# Refining a minibinder against AdhR

The target was AdhR, a helix-turn-helix transcriptional regulator from Lactobacillaceae.

Target sequence, possibly one domain of the protein: MSDMTITEVSRKYHINAATLRYYEQIGLLPKVPRRANSNRYYDDHLQSWLEMIICLRHSGVPVEELVKYAQLLEQGDSTLEAREQLLKEQLAMLIQKRKNLDRSIERLQHKISLYENGEIKQNRSYFEEYDILDD

Starting binder, 92 residues: MLEELRRRIFRLARRDPPDTGELVALMYFYYLEFLKEHGVPVPDDDAAEDEAFQEFLRIAPDAIPTMASGSPEEKDRAFEAFEERVAARVRQ

Backbone model:
Amino acid sequence: MSDMTITEVSRKYHINAATLRYYEQIGLLPKVPRRANSNRYYDDHLQSWLEMIICLRHSGVPVEELVKYAQLLEQGDSTLEAREQLLKEQLAMLIQKRKNLDRSIERLQHKISLYENGEIKQNRSYFEEYDILDD
Amino acid sequence: MLEELRRRIFRLARRDPPDTGELVALMYFYYLEFLKEHGVPVPDDDAAEDEAFQEFLRIAPDAIPTMASGSPEEKDRAFEAFEERVAARVRQ
């Protein structure tokens, strides 16, 4: 990877430059180094970190949790257990979201199959649809 | 344009949880669009954008946290206060 300006990073990763500035402000990104002309440059390490942030954000991990992780990471090896625990908690939450999504997909697939095979017309009542999202 | 951005900001703010990075970006775009509509030059390089972004943050320092986590009434008041401060900025 070559060094990139904030505009080039914004274009490459489809993330607004304002969001990148905000991430720097709240400590999710470190203070991004600048060239003599005061322009930011993002080296390979910053780009790799940003890729991880984007991936986890797209998976639904809250920004606040990623800031906590970044703060712990800056403190070095004394926080290894805390960092591991934070990641485990986020993983458990993502697994639960996946299970809920899988359940919803299965219910919808079943409903669609009833329309495709005509059984929706042969069921006792259309009101049984109100039970499709059994909580 | 400002009305559309306002609608997008509130739609995003209703998500659970809202993406704070996207909220910040939309509110900053609202600020820049307001400046543009009132004849104030908008930034065109990293250093100018930095200064504009820092000014944006100073105008309503509580706006972003409140839009991210406040009640509907608090969000309405915070955005109205933000709009008033942006308007005051263009009068300078």
């Amino acid at each position: 990877m070559s060094d990139m300006t904030i505009t080039e990073v914004s274009r490459k990763y489809h993330i607004n430059a304002a969001t990148l500035r905000y991430y720097e402000q709240i400590g999710l990104l470190p203070k991004v180094p600048r060239r003599a002309n005061s322009n930011r440059y993002y080296d390979d390490h910053l780009q790799s970190w940003l890729e991880m942030i984007i991936c986890l954000r797209h998976s639904g991990v809250p920004v606040e949790e990623l800031v906590k992780y970044a703060q712990l990471l800056e403190q070095g090896d004394s926080t290894l257990e805390a960092r591991e625990q934070l990641l485990k908690e986020q993983l458990a939450m993502l697994i639960q979201k996946r299970k809920n999504l899988d359940r919803s997909i299965e219910r919808l697939q079943h409903k669609i199959s009833l329309y495709e095979n005509g059984e929706i017309k042969q069921n006792r009542s259309y009101f049984e649809e109100y039970d499709i999202l059994d909580d | 344009m400002l009305e559309e951005l306002r609608r997008r900001i509130f739609r995003l703010a209703r998500r659970d949880p809202p993406d704070t990075g996207e909220l910040v970006a939309l509110m900053y775009f609202y600020y820049l669009e307001f400046l543009k509509e009132h004849g104030v030059p908008v930034p065109d390089d990293d250093a100018a954008e930095d200064e504009a972004f820092q000014e944006f943050l100073r105008i309503a320092p509580d706006a972003i946290p409140t839009m991210a986590s406040g009640s509907p009434e608090e969000k309405d008041r915070a955005f109205e206060a933000f709009e008033e401060r942006v308007a005051a900025r263009v009068r300078q």

The target's site combined helical residues, including A18, T19, R21, Y22, Q25, R57 and V63, with loop residues such as N16, R34, N39 and R40. The binder faced it mainly through helices 2 and 3. All structures and outcomes here were computed, and none was checked experimentally.

## Round 1: A48->E

Binder A48, in helix 3, had no steady contact with the target. The prediction placed A48->E level with the starting design. Glutamate found no partner either, which probably explained why the added charge was tolerated.

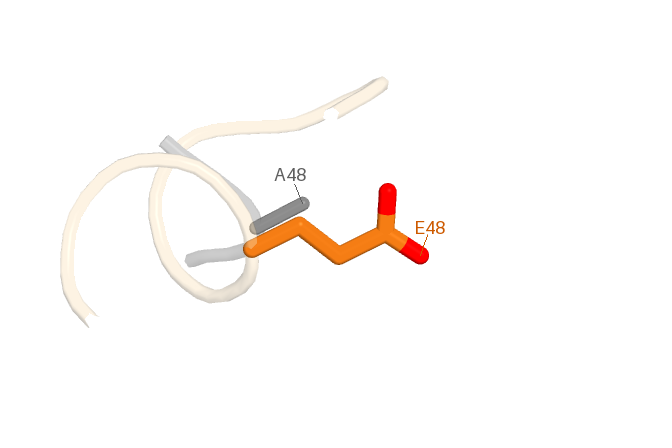
A48->E, with no target residue near enough to draw; close-ups show old side chains in gray, new ones in orange and target residues in blue. Each close-up shows one of several predicted models, with close polar atoms joined by dashes; the description keeps to bonds found in a majority of the models.

## Round 2: F53->Y

Binder F53, in helix 3, lay against target A18, R21 and Y22. With tyrosine swapped in, the binder ended up weaker in the prediction. The ring lost target A18, and binder Q54 lost its hydrogen bond to target Q25. The added hydroxyl may have disturbed a snug nonpolar fit.

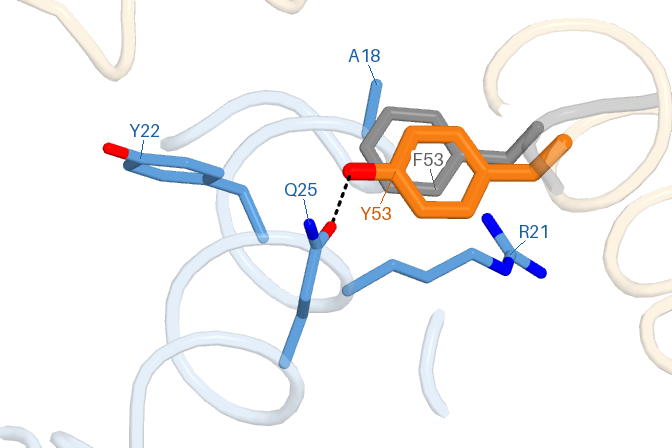
F53->Y beside target A18, R21, Y22 and Q25.

## Round 3: E49->D

Binder E49, in helix 3, rested against target R21. Shortening it to aspartate left predicted binding about unchanged. D49 formed a salt bridge with that arginine, while binder D46 lost its bridges to target R21 and R40, so gains and losses may have cancelled.

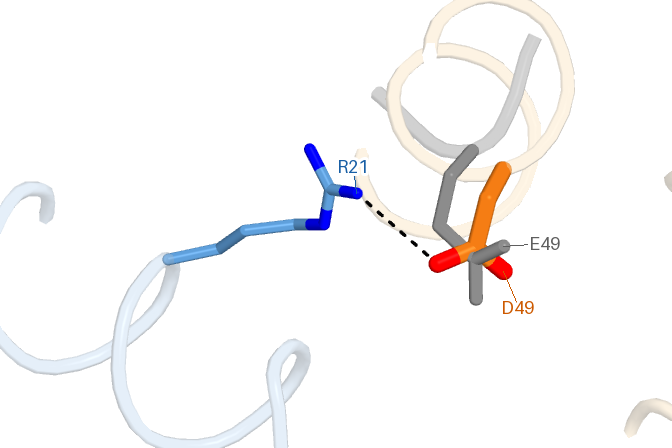
E49->D beside target R21.

## Round 4: F29->Y

Binder F29, in helix 2, touched target N16. With F29->Y, the modelled association was on par with the starting design. Tyrosine kept the contact and added a hydrogen bond to the asparagine, perhaps merely replacing one to water.

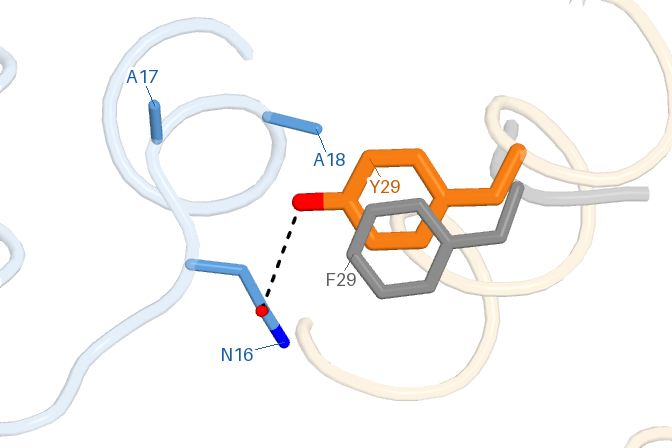
F29->Y beside target N16, A17 and A18.

## Round 5: L57->Q

Binder L57, in helix 3, leaned on target Q25. Put simply, L57->Q was predicted to make the binder stick less tightly. The new glutamine hydrogen-bonded to target Q25, while binder Q54 stopped doing so. A polar bond was apparently a poor substitute for leucine's packing.

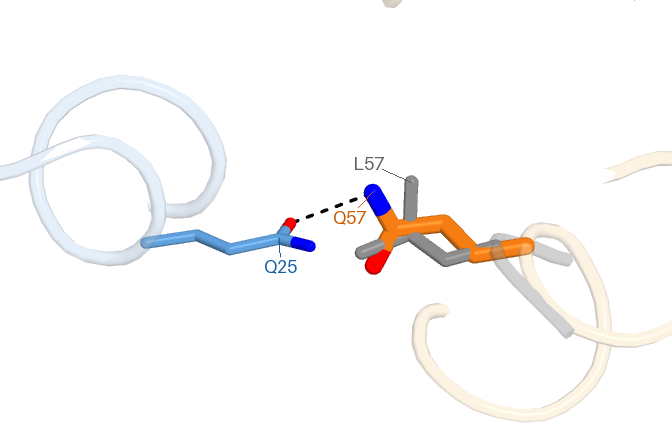
L57->Q beside target Q25.

## Round 6: G21->A/D50->S/L57->Q

Binder G21, in helix 2, hydrogen-bonded through its backbone to target T19. In helix 3, D50 formed salt bridges with target R21, R34 and R40, and L57 met target Q25. This combination was a far weaker predicted hit than the starting design.

The binder could not be placed reliably, leaving its new contacts unknown. Removing the acid from an arginine cluster was a plausible cause, but alanine might have crowded the backbone contact, and L57->Q had already hurt alone.

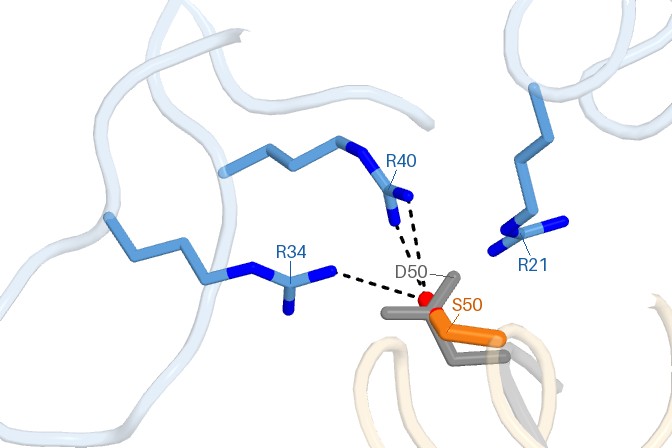
D50->S beside target R21, R34 and R40.

## Round 7: Q54->S

Binder Q54, in helix 3, hydrogen-bonded to target Q25. The computation put Q54->S level with the starting design. Serine made no lasting contact, suggesting that the bond was dispensable and that its loss did not explain rounds 2 and 5.

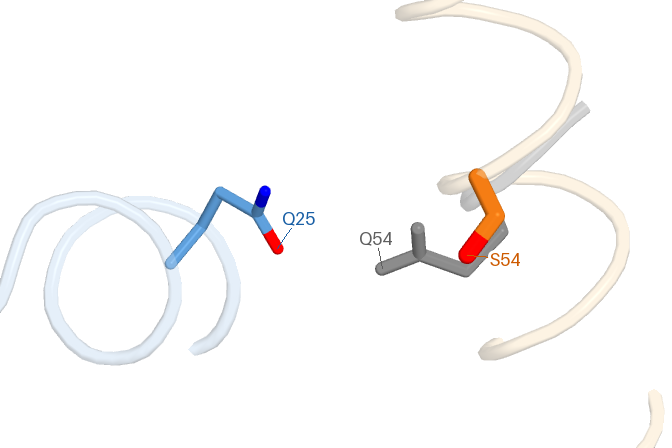
Q54->S beside target Q25.

## Round 8: V24->L

Binder V24, in helix 2, sat against target Y22. Swapping in leucine weakened predicted binding. It reached both A18 and Y22 on the target, but binder T20 lost contact with that tyrosine. The extra bulk may have pushed neighboring surfaces apart.

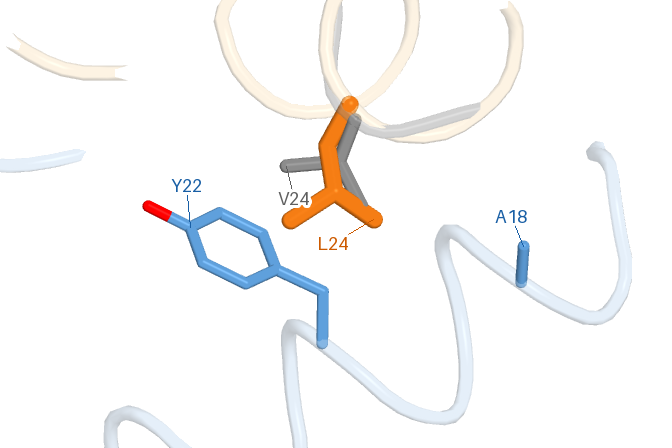
V24->L beside target A18 and Y22.

## Round 9: F29->H/D46->K/E49->K

Binder F29 touched target N16, and binder E49 touched target R21. D46, in helix 3, bridged to target R21 and R40 and also engaged target N39 and the R40 backbone. Together, the swaps made for a far worse predicted binder.

No trustworthy arrangement of the complex emerged. Lysines facing arginines probably caused repulsion, although no swap was isolated.

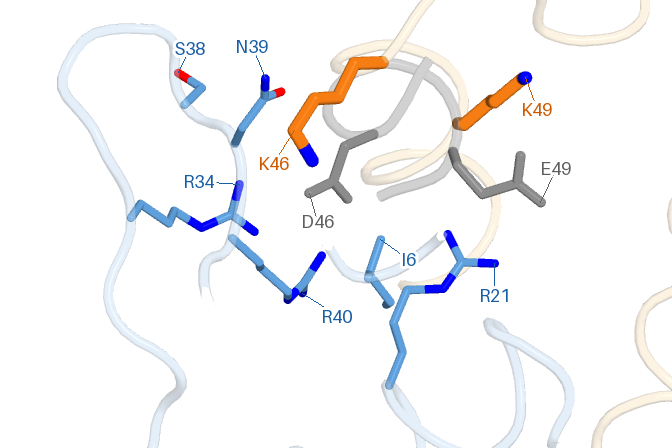
D46->K/E49->K beside target I6, R21, R34, S38, N39 and R40.

## Round 10: F53->Y/L57->I/I64->V

Binder F53 covered target A18, R21 and Y22, L57 met target Q25, and I64, in helix 4, grazed target Y22. With these swaps, the modelled association was disfavored relative to the starting design.

Y53 kept the ring's partners and hydrogen-bonded to target Q25, but I57 only brushed that glutamine and V64 had no steady contact. Thinner packing may have contributed, though F53->Y had been unfavorable by itself.

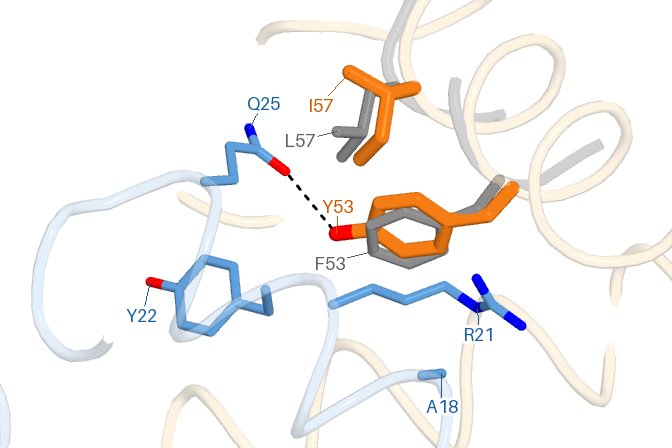
F53->Y/L57->I beside target A18, R21, Y22 and Q25.

## Round 11: F29->E

This swap replaced the binder's ring next to target N16 with an acid. The binder was predicted to stick about as tightly as before. E29 made no persistent contact, so the ring had probably contributed little.

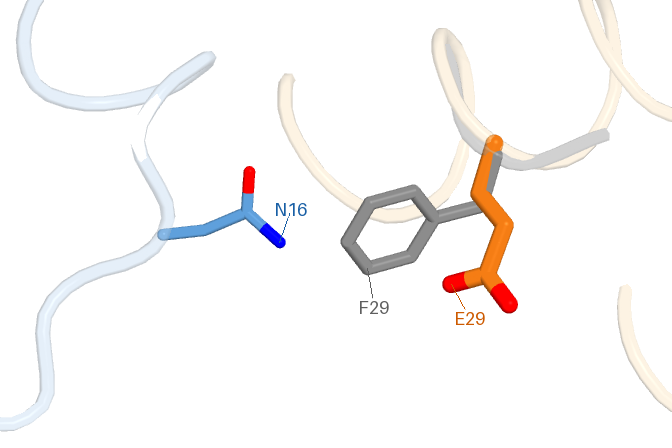
F29->E beside target N16.

## Round 12: D46->E

Binder D46 paired with target R21 and R40, touched target N39 and hydrogen-bonded to the R40 backbone. The binder with D46->E was a stronger predicted hit and became the best design so far.

E46 gave up the bridge to target R21, kept the other interactions and added packing against target R40. The extra methylene probably let the acid settle more comfortably along this loop.

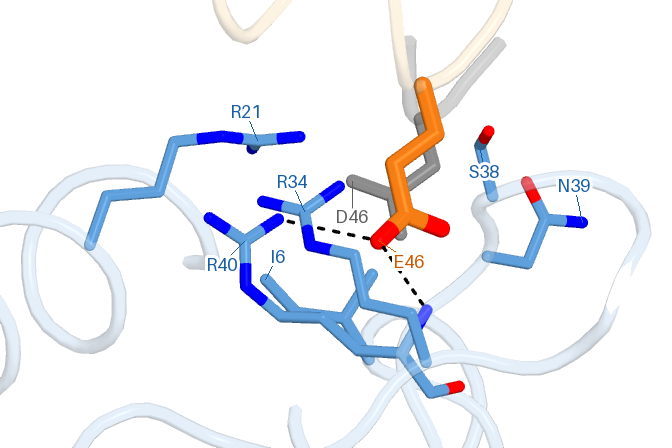
D46->E beside target I6, R21, R34, S38, N39 and R40.

## Round 13: E22->K/A25->V/Y28->E

In the binder's helix 2, E22 skimmed target T19, A25 touched target N16, and Y28 lay on target A18. The prediction placed these swaps far below the best design so far.

K22 had no steady partner, V25 still met target N16, and E28 hardly reached target A18. Binder E46 also lost its bridge to target R40, although other contacts appeared. Replacing the ring over a nonpolar alanine with a charge may have been costly, but the swaps' effects could not be separated.

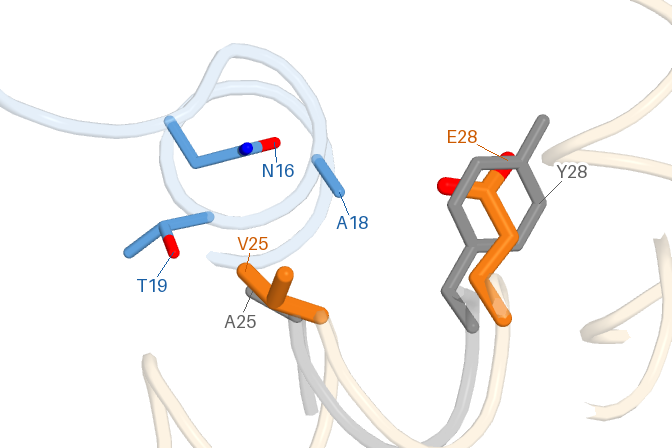
A25->V/Y28->E beside target N16, A18 and T19.

## Round 14: T20->V/F29->E/F34->K

In the binder's helix 2, T20 touched target Y22, F29 touched target N16, and F34 had no stable target contact. With these swapped in, the binder ended up stronger in the prediction, and all three were carried forward alongside E46.

V20 contacted target Y22 and V63, and binder I64 settled against that tyrosine. Neither E29 nor K34 held a target contact. Trading threonine's hydroxyl for a methyl plausibly suited this hydrophobic patch, but although F29->E had been neutral earlier, neither other swap was tested alone.

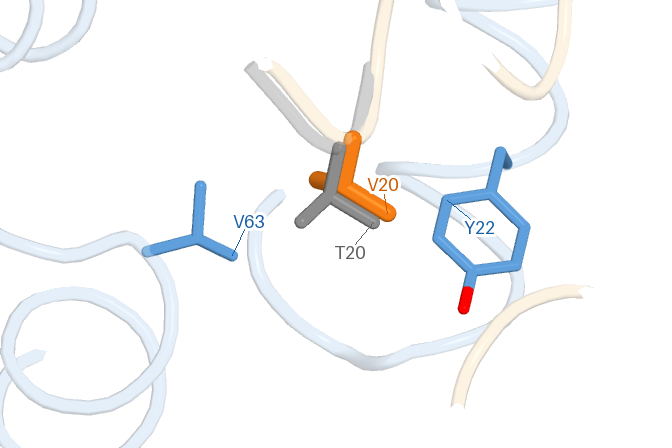
T20->V beside target Y22 and V63.

## Round 15: E46->D/F53->Y/L57->M

Binder E46 engaged target N39 and R40, F53 covered target A18, R21 and Y22, and L57 now touched target Y22 and Q25. The swaps made for a worse predicted binder than the best design so far.

D46 regained the bridge to target R21, and Y53 hydrogen-bonded to target Q25. However, binder positions 53, 57 and 64 all lost their packing against target Y22, and V20 lost target V63. That loosening was a likely cause, and earlier single swaps had favored both E46 and F53.

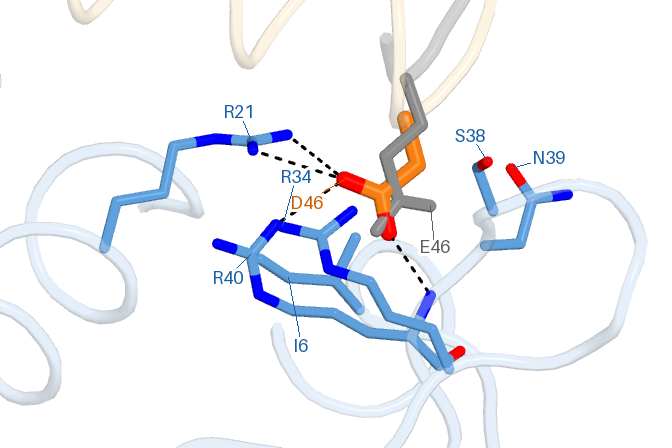
E46->D beside target I6, R21, R34, S38, N39 and R40.

## Round 16: L12->S

Binder L12, in helix 1, had no lasting target contact. With L12->S, the computed association was on par with the best design so far. Serine made none either, consistent with a position outside the interface.

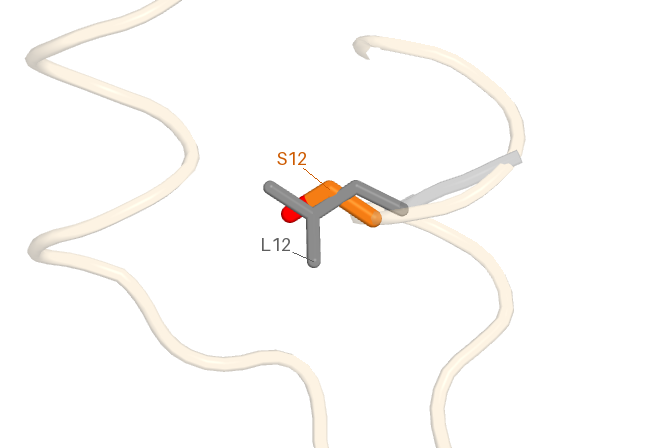
L12->S, with no target residue near enough to draw.

## Round 17: Y28->F

Binder Y28 rested on target A18. With Y28->F, the binder was expected to stick about as tightly as the best design so far. Phenylalanine kept that contact while others rearranged along helix 3, suggesting that the hydroxyl was unnecessary.

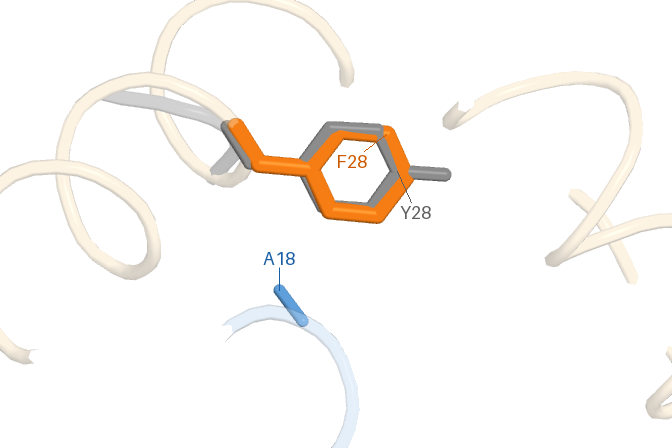
Y28->F beside target A18.

## The final design

The best design overall came from round 14 and carried T20->V/F29->E/F34->K/D46->E. Its predicted binding was far better than the starting design's, with a confidently modelled interface.

Final sequence: MLEELRRRIFRLARRDPPDVGELVALMYEYYLEKLKEHGVPVPDDEAAEDEAFQEFLRIAPDAIPTMASGSPEEKDRAFEAFEERVAARVRQ

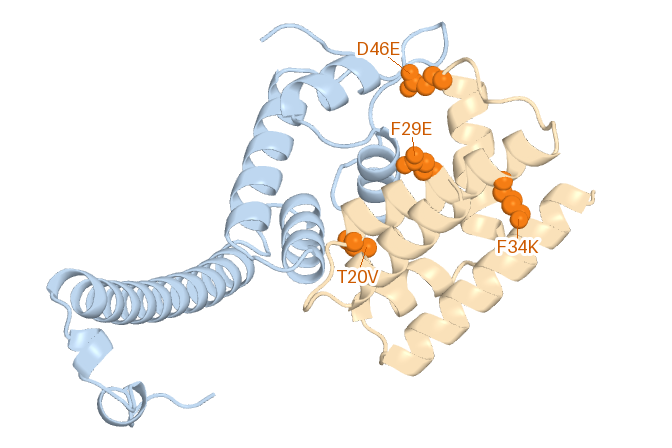
The final complex, with the target in pale blue, the binder in pale orange and side chains that differ from the start as orange spheres.

## What AdhR wants from a binder

The predictions favored acids facing the target's arginines: glutamate over aspartate at binder position 46, with D50 retained among target R21, R34 and R40. Binder D19 bridged to target R57 but was never varied, and G21, whose backbone bonded to target T19, was never changed alone.

Around target A18, Y22 and V63, they favored closely fitted nonpolar side chains: binder F53, L57 and V24, probably with V20 and an aromatic ring at 28. Binder positions 12, 29, 48 and 54 tolerated the single swaps tried.

The predictions argued against tyrosine at binder position 53, leucine at 24, trading the packing at 57 for a hydrogen bond and, less certainly, positive charges at 46 and 49.